# Substitutions in a nanobody designed against a CarD-like protein

The target was a CarD-like/TRCF RNAP-interacting domain-containing protein from Bacillota.

Target sequence: MNKPSKSKEEKKDAPQFPTYKGKPLVRCGDVIYYGSMRDKYVIKLEIKSKKRVLDMDVADKVTIQLMYTDPDIRSRKQIVKSSIKDGLYLAMDIADAWLERALAE

Starting nanobody, numbered sequentially along the chain: QVQLQESGGGLVQAGGSLRLSCAAAGRTSSIYTYGWFRQAPGKEREFVGTMSVDALFLYYADSVKGRFIISRDNAKNTVYLQMNSLKPEDTAVYYCAASRSVGKDASYYKYWGQGTQVTVSS

In silico complex, binder last:
Amino acid sequence: MNKPSKSKEEKKDAPQFPTYKGKPLVRCGDVIYYGSMRDKYVIKLEIKSKKRVLDMDVADKVTIQLMYTDPDIRSRKQIVKSSIKDGLYLAMDIADAWLERALAE
Amino acid sequence: QVQLQESGGGLVQAGGSLRLSCAAAGRTSSIYTYGWFRQAPGKEREFVGTMSVDALFLYYADSVKGRFIISRDNAKNTVYLQMNSLKPEDTAVYYCAASRSVGKDASYYKYWGQGTQVTVSS
Repeated sequence: MNKPSKSKEEKKDAPQFPTYKGKPLVRCGDVIYYGSMRDKYVIKLEIKSKKRVLDMDVADKVTIQLMYTDPDIRSRKQIVKSSIKDGLYLAMDIADAWLERALAE
Repeated sequence: QVQLQESGGGLVQAGGSLRLSCAAAGRTSSIYTYGWFRQAPGKEREFVGTMSVDALFLYYADSVKGRFIISRDNAKNTVYLQMNSLKPEDTAVYYCAASRSVGKDASYYKYWGQGTQVTVSS
């Protein structure tokens, strides 16, 4: 029964999601989910347009949706609120504010 | 585990241009975001700009927007800060930073370079 605590060294092969304010950002194509599906709410971000800056495609119009995570809620009723913002950083600031308020209630 | 080395600082006249480089070495696979920060004497460290390796997260402080351009070498592991139309107010030590986190606050960045001095004279 001698199970020493696992070393803090994380496995190098495990995928590591980028984070914002300690919560994961999980990207699938032009959609990014922010937060945890284990919570009552999650944020869905969708990149609606991109602009070319030098040799890079940068997010331009981004839709923010605060959504219930409960799978029993009909899909079109899962959206609590929605907005569109210019750029992914402004969208993330608002997304975090929405998510933090929703999870506090 | 990640080492960052800035270069390209120096003395330049107002209105001039300068390009800073940040070379990353070590476990660079842990890096998602590069940031540029600066600190003038007697002032707090100030956010300059940030870019994720996939370029989706690209953002500049209002004070430098339109004048400074962050780019990345397609060979990767090197990030640049092109500084145009420099003003005396841009005089500072410039720091490269890196993290797995996205953010504008210095606290989100785990790895930091030593800094490179930029001095803009009248």

All structures and binding effects here were computed, not measured, and may be mistaken.

## 1. T33K and G103N

The binder's T33, in CDR1, grazed target Y89, while G103, in CDR3, brushed target Y20 and Y89. What T33K and G103N produced was much weaker predicted binding, so the starting design remained the incumbent, the best so far. The mutant had no reliable pose. Both substitutions added bulk near the same target tyrosine, suggesting limited room there.

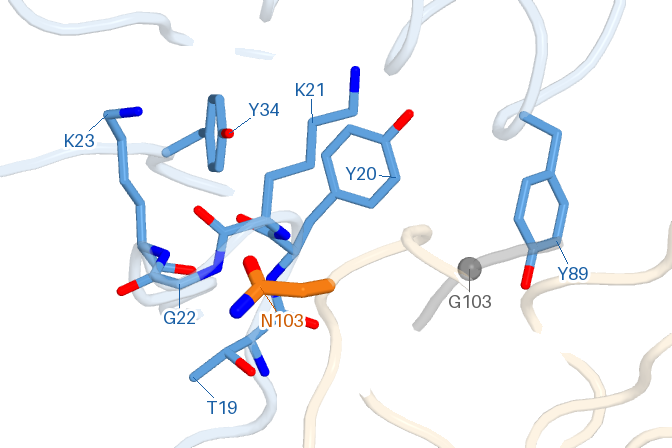
G103N overlaid on the starting pose near target Y20 and Y89, with the old side chain gray, the new one orange and target residues blue. These views use one predicted model apiece and draw its polar contacts as dashes; the description keeps to bonds found in a majority of the models.

## 2. L58V and S101D

The binder's L58, in CDR2, rested against target V58, and S101, in CDR3, hydrogen-bonded to target T19. In our computational screen, L58V with S101D was predicted to strengthen binding, and both were carried forward.

The new valine only skimmed target V58 and Y89, but the aspartate kept the bond to T19, added another to its backbone and packed against it. Elsewhere, binder S71 met target M56 and the backbone of binder G103 bonded to target Y89, while binder Y108 eased off target K21. Aspartate is a good hydrogen-bond acceptor and may have secured the T19 loop, though its effect was not separated from the valine's.

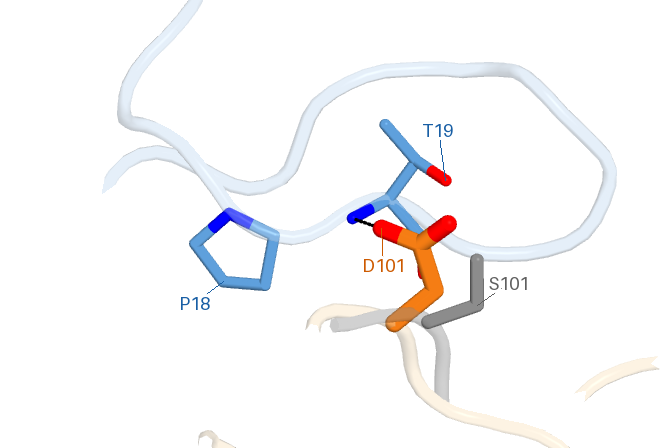
S101D beside target P18 and T19.

## 3. T50K and F57S

In CDR2, binder T50 lay against target Y89, and F57 nestled among target L25 and the helix residues L88, Y89 and M92. Assessed with T50K and F57S, the binder was predicted to underperform the incumbent badly. No dependable pose emerged. Serine would leave this hydrophobic patch largely uncovered, and lysine would put a charge at its edge; either could have been costly.

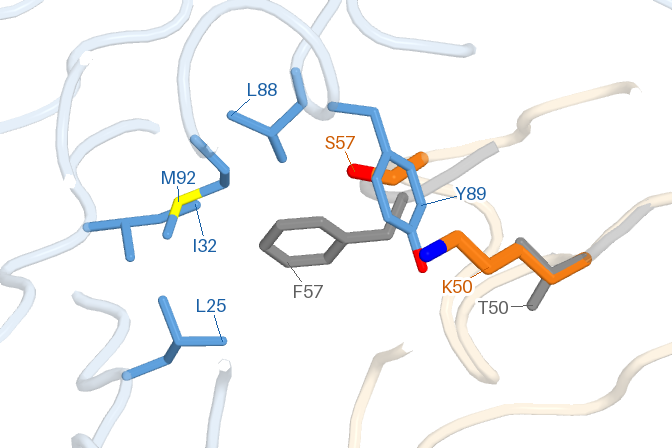
F57S and T50K overlaid on the incumbent's pose, with target L25, L88, Y89 and M92.

## 4. T50M and L56R

Binder T50 touched target Y89, while L56, also in CDR2, leaned on the target's strand residues R27 and I47. With T50M and L56R in place, the target was predicted to be engaged far worse than by the incumbent. The model could not place the binder with confidence. The new arginine may have been repelled by target R27, and methionine, like lysine before it, may have been too long for position 50.

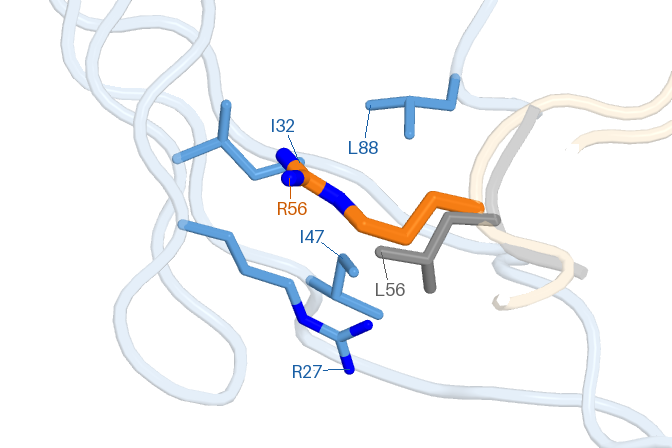
L56R overlaid on the incumbent's pose near target R27 and I47.

## 5. D54Y and F57Y

Binder D54, in CDR2, formed a salt bridge with target R27, and F57 covered the hydrophobic patch. D54Y and F57Y produced a steep drop in predicted binding. The pose became uncertain. Tyrosine at 54 could not supply the negative charge, and at 57 it would bring a hydroxyl among mostly nonpolar neighbours, so there were two plausible causes.

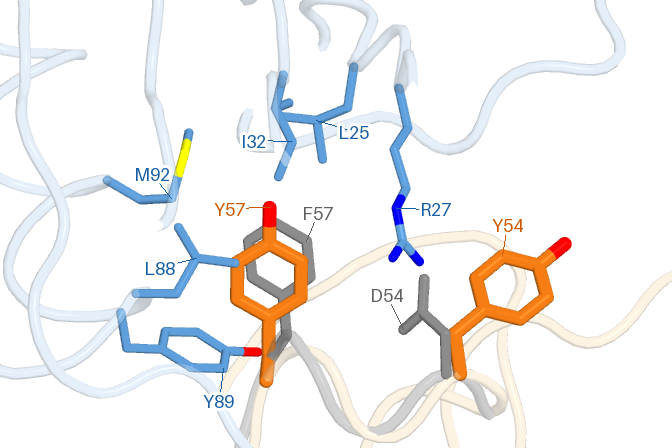
F57Y and D54Y overlaid on the incumbent's pose, with target R27, L25, L88, Y89 and M92.

## 6. Y32F and K104R

Binder Y32, in CDR1, sat against target P18. K104, in CDR3, lay along target Y89 and formed a salt bridge with target D93. The screen predicted that Y32F with K104R would strengthen binding greatly, and this mutant became the incumbent.

Phenylalanine kept the P18 contact. Arginine retained both of lysine's interactions and added a hydrogen bond to target Y20. Its broad guanidinium group can serve several partners at once, so bridging the target's helix and loop was a likely source of the gain, although neither substitution was tested alone.

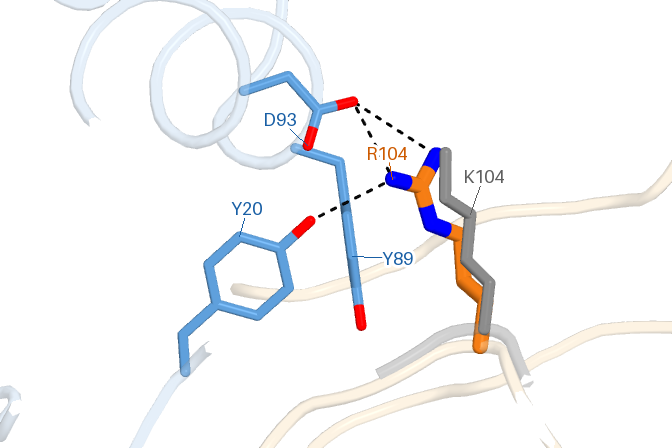
K104R with target Y20, Y89 and D93.

## 7. D54L and V102I

Binder D54 paired with target R27. V102, in CDR3, made a backbone-to-backbone hydrogen bond with target T19 and tucked its side chain against target Y20, L25 and Y89. Carrying D54L and V102I, the binder fell far short of the incumbent in the predictions. It had no trustworthy pose. Losing the salt bridge was a plausible cause, which left the effect of isoleucine's extra carbon unknown.

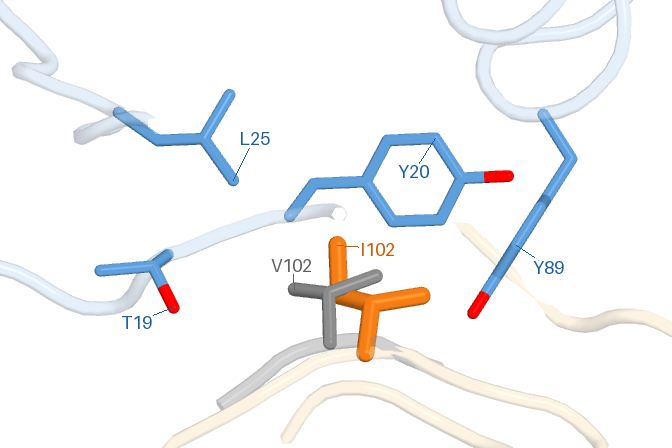
V102I overlaid on the incumbent's pose among target T19, Y20, L25 and Y89.

## 8. D54N and F57L

Binder D54 still held target R27, and F57 by now touched target I32 as well as L25, L88, Y89 and M92. With D54N and F57L, predicted engagement of the target was much poorer than the incumbent's. No convincing complex was modelled. Both substitutions look mild, but asparagine keeps aspartate's shape without its charge, and leucine stays hydrophobic without the broad ring. Either missing feature might have mattered.

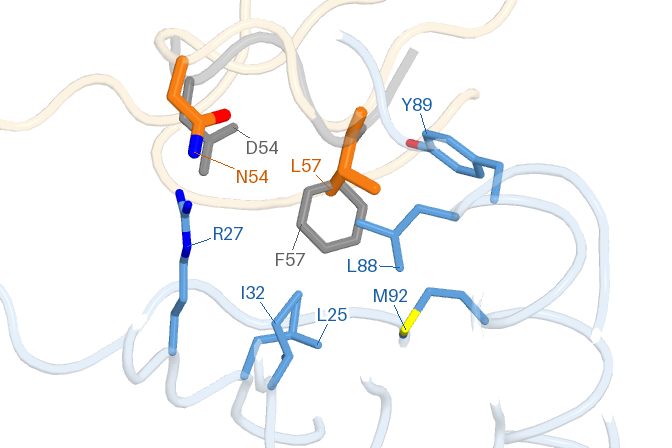
F57L and D54N overlaid on the incumbent's pose, with target R27, L25, I32, L88, Y89 and M92.

## 9. F57D and D101Y

Binder F57 occupied the hydrophobic patch, while D101 hydrogen-bonded to target T19, including its backbone. What F57D and D101Y yielded was far weaker predicted binding. The binder's position was unresolved. Burying a carboxylate among nonpolar residues is expensive, and tyrosine probably could not reproduce aspartate's short-range bonds to the loop.

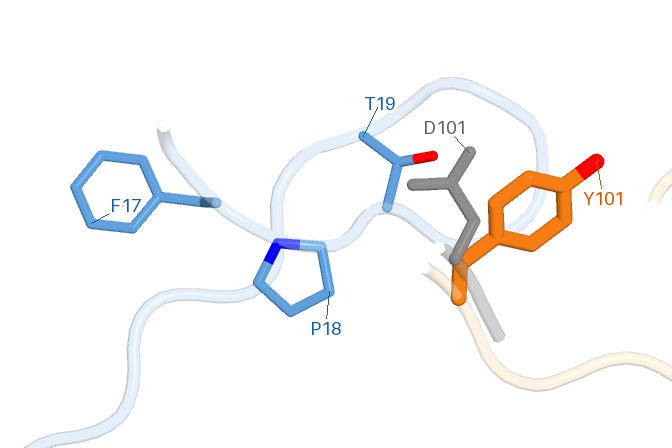
D101Y overlaid on the incumbent's pose beside target F17, P18 and T19.

## 10. F32Y and V102L

Binder F32 rested on target P18, and V102 bonded through its backbone to target T19 while contacting Y20, L25 and Y89. In the screen, F32Y with V102L was predicted to improve binding, making this mutant the incumbent.

The restored tyrosine still lay on P18. Leucine preserved the backbone bond and the packing against Y20 and Y89 but gave up L25, and binder Y59 gained a contact with target L90. Leucine branches farther from the backbone than valine and may have fitted the two tyrosines better, but the contacts did not clearly explain the gain. The result did show that a better design did not need F32.

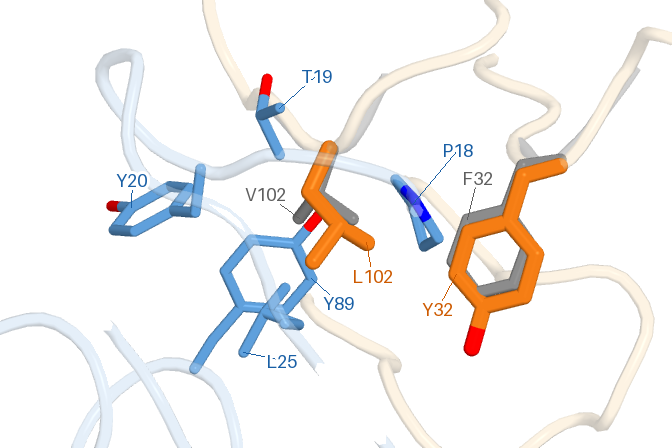
V102L and F32Y with target P18, T19, Y20, L25 and Y89.

## 11. R27H and R104I

The binder's own R27, in CDR1, had no lasting contact with the target, whereas R104 linked target Y20, Y89 and D93. Assessed with R27H and R104I, the binder was predicted to trail the incumbent by a wide margin. Its pose was unreliable. Isoleucine's side chain can form neither a salt bridge nor a hydrogen bond, making it the likelier cause.

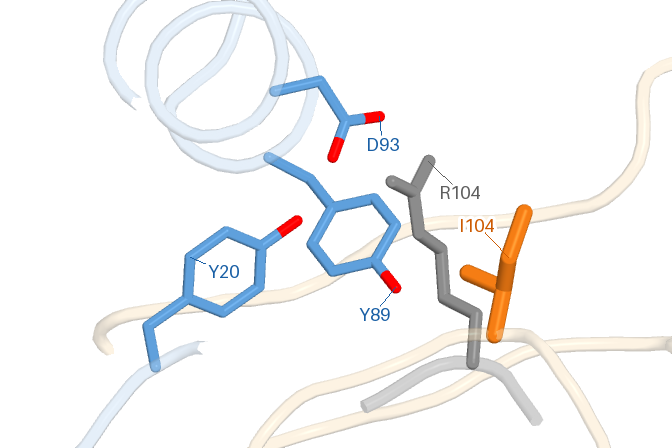
R104I with target Y20, Y89 and D93.

## 12. F57L and Y108W

Binder F57 spanned the hydrophobic patch, and Y108, in CDR3, only grazed target K21. With F57L and Y108W in place, the target was expected to be held much less well than by the incumbent. The modelling settled on no clear pose. Leucine at 57 had now lost with two different partners, which cast suspicion on it without clearing the bulky tryptophan.

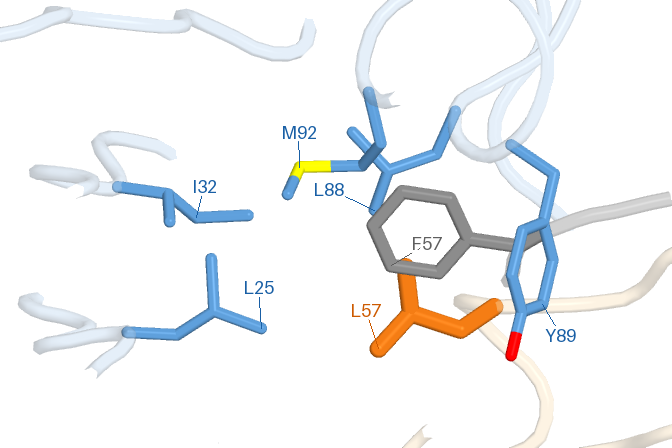
F57L with target L25, I32, L88, Y89 and M92.

## 13. M51Y and F57W

Binder M51, in CDR2, packed against target M56, and F57 against target L25, I32, L88, Y89 and M92. M51Y and F57W produced weaker predicted binding, though the loss was not drastic.

Both new rings kept their predecessors' partners, and binder Y108 settled back against target K21. The contacts therefore did not explain the decline. One or both larger side chains may have fitted less comfortably against the same neighbours.

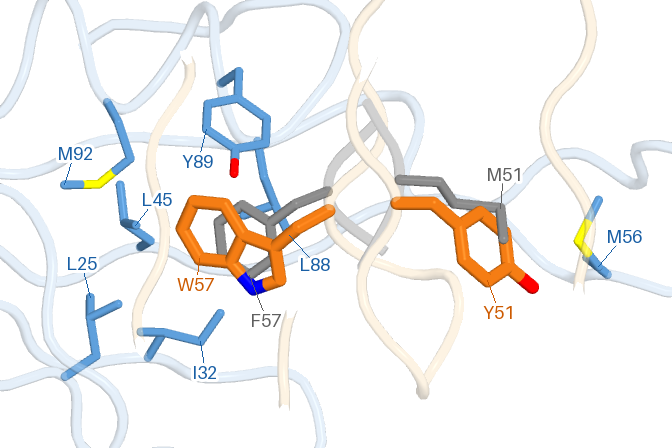
F57W and M51Y with target M56, L25, I32, L88, Y89 and M92.

## 14. R100K and D101L

In CDR3, binder R100 lightly touched target P18, and D101 was hydrogen-bonded to target T19. Our screen predicted that R100K with D101L would weaken binding sharply.

Lysine brushed P18 much as arginine had. Leucine, however, lost the hydrogen bonds and scarcely reached T19, and binder Y59 parted from target L90. As leucine is close to aspartate in shape, the result suggested that position 101 needed polar atoms.

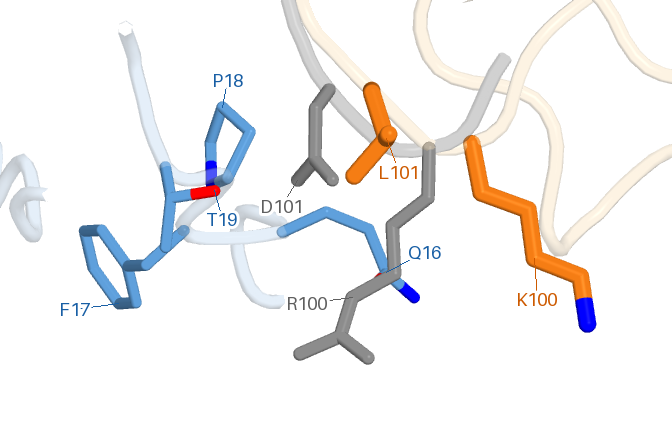
D101L and R100K beside target Q16, F17, P18 and T19.

## 15. F57L and Y108R

Binder F57 reached both the helix and the strands of the target, while Y108 skimmed target K21. With F57L and Y108R, the binder was computed to perform far below the incumbent.

Leucine kept the target's helix residues L88, Y89 and M92 but lost L25 and I32 on the strands, suggesting that it was too small to span the patch. The arginine found no stable partner and may have been repelled by K21. Binder L56 gained packing on target K50 and a backbone-to-backbone bond with target A59, evidently without making up the loss.

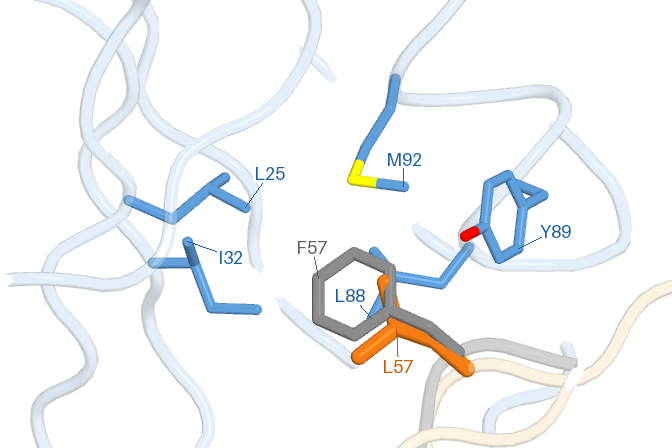
F57L among target L25, I32, L88, Y89 and M92.

## 16. D54N and Y108H

Binder D54 supplied the salt bridge to target R27, and Y108 lay at the fringe near target K21. With D54N and Y108H in place, modelled engagement of the target was far worse than the incumbent's. No pose could be trusted. This time D54N lost with F57 intact, strengthening the case for a negative charge at 54, although histidine may have contributed.

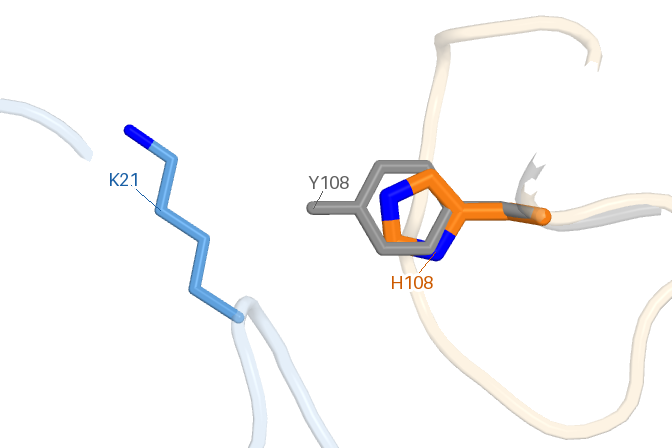
Y108H overlaid on the incumbent's pose near target K21.

## 17. R27W and R104P

Binder R27 made no persistent target contact, while R104 engaged target Y20, Y89 and D93. What R27W and R104P gave was a large loss of predicted binding. The arrangement of the complex was uncertain. Proline would remove arginine's polar interactions, as isoleucine would, and might also distort CDR3 next to its backbone bonds with the target.

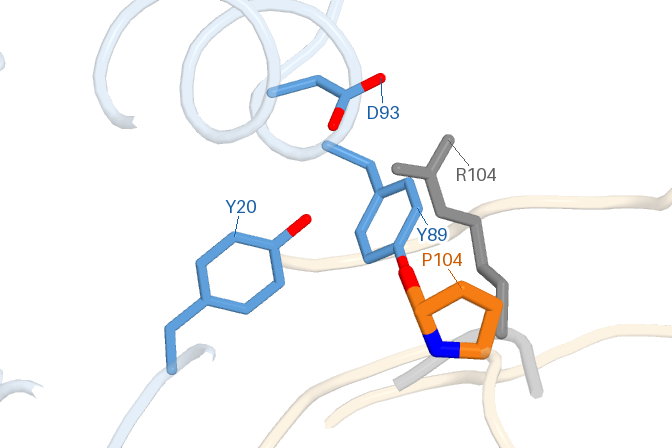
R104P with target Y20, Y89 and D93.

## 18. F57W and D101Y

Binder F57 filled the hydrophobic patch, and D101 gripped target T19. In the computational screen, F57W with D101Y was predicted to weaken binding severely. No credible pose was found. Since W57 had kept its contacts in mutant 13, the further damage probably came from tyrosine at 101, consistent with the leucine result there.

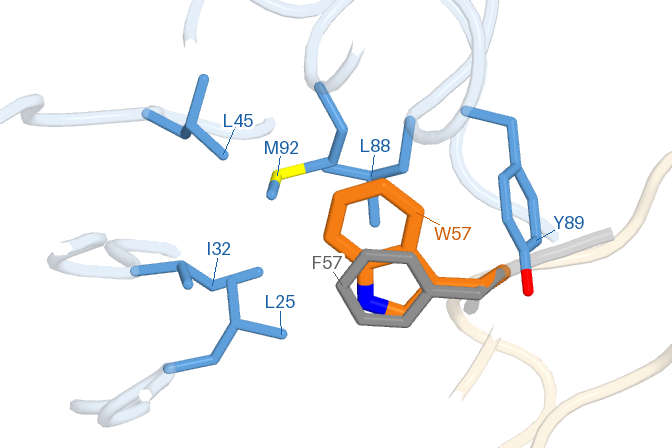
F57W overlaid on the incumbent's pose among target L25, I32, L88, Y89 and M92.

## 19. L56V and Y108F

Binder L56 lay against target R27 and I47, and Y108 just reached target K21. Assessed with L56V and Y108F, the binder was predicted to underperform the incumbent heavily.

Valine kept both of leucine's partners and added target L88. Phenylalanine made no consistent contact, and binder Y59 lost target L90. These modest shifts did not account for so large a drop. Every mutant that replaced Y108 had lost, so it may have mattered more than its faint contact implied, perhaps by supporting CDR3.

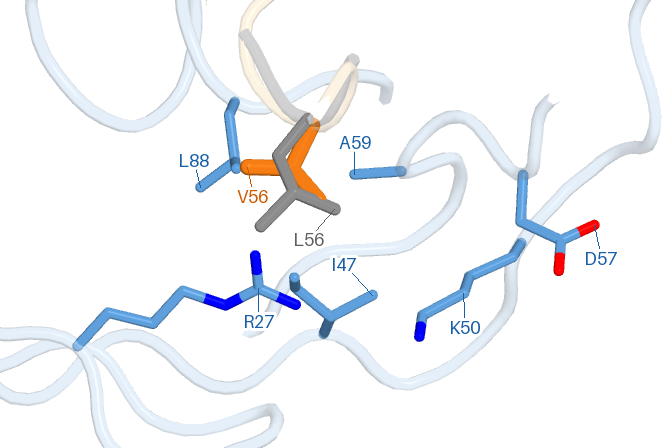
L56V near target R27, I47 and L88.

## What the target wants from a binder

Mutant 10 was the best design overall. It differed from the start by L58V, S101D, V102L and K104R, had a confidently modelled interface and was predicted to bind far better.

Final sequence: QVQLQESGGGLVQAGGSLRLSCAAAGRTSSIYTYGWFRQAPGKEREFVGTMSVDALFVYYADSVKGRFIISRDNAKNTVYLQMNSLKPEDTAVYYCAASRDLGRDASYYKYWGQGTQVTVSS

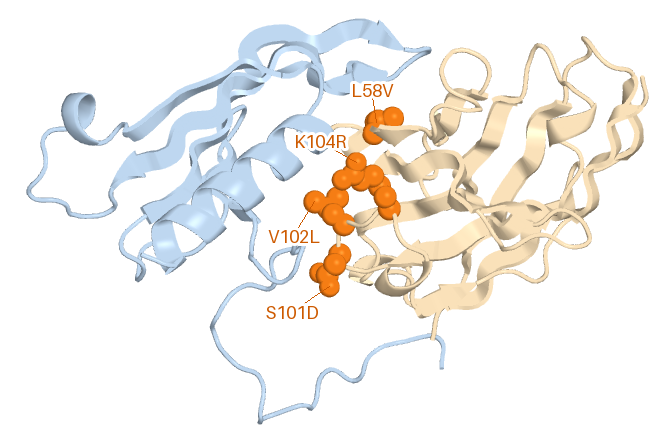
The final complex, with the target pale blue, the binder pale orange and side chains differing from the start as orange spheres.

In CDR2, the predictions favored phenylalanine at binder position 57, spanning target L25, I32, L88, Y89 and M92. Beside it they favored aspartate at 54, paired with target R27, leucine at 56 against target R27 and I47, and a small threonine at 50 against target Y89. Binder M51 and A55 covered target M56, and Y59 lay on target Y89 and L90.

In CDR3, they favored a small hydrogen-bond acceptor, aspartate, at 101 for target T19, and leucine at 102, bonded to T19 through its backbone and packed against target Y20 and Y89. Glycine stayed at 103, and arginine at 104 joined target Y20, Y89 and D93. In CDR1, either tyrosine or phenylalanine at 32 covered target P18.

Because substitutions always came in pairs, each single preference is an inference. With that caution, the predictions argued against resizing F57 or making it polar, removing the charge at 54 or 104, placing large or nonpolar residues at 101, crowding target Y89, facing target R27 with a positive charge, and treating binder Y108 as expendable.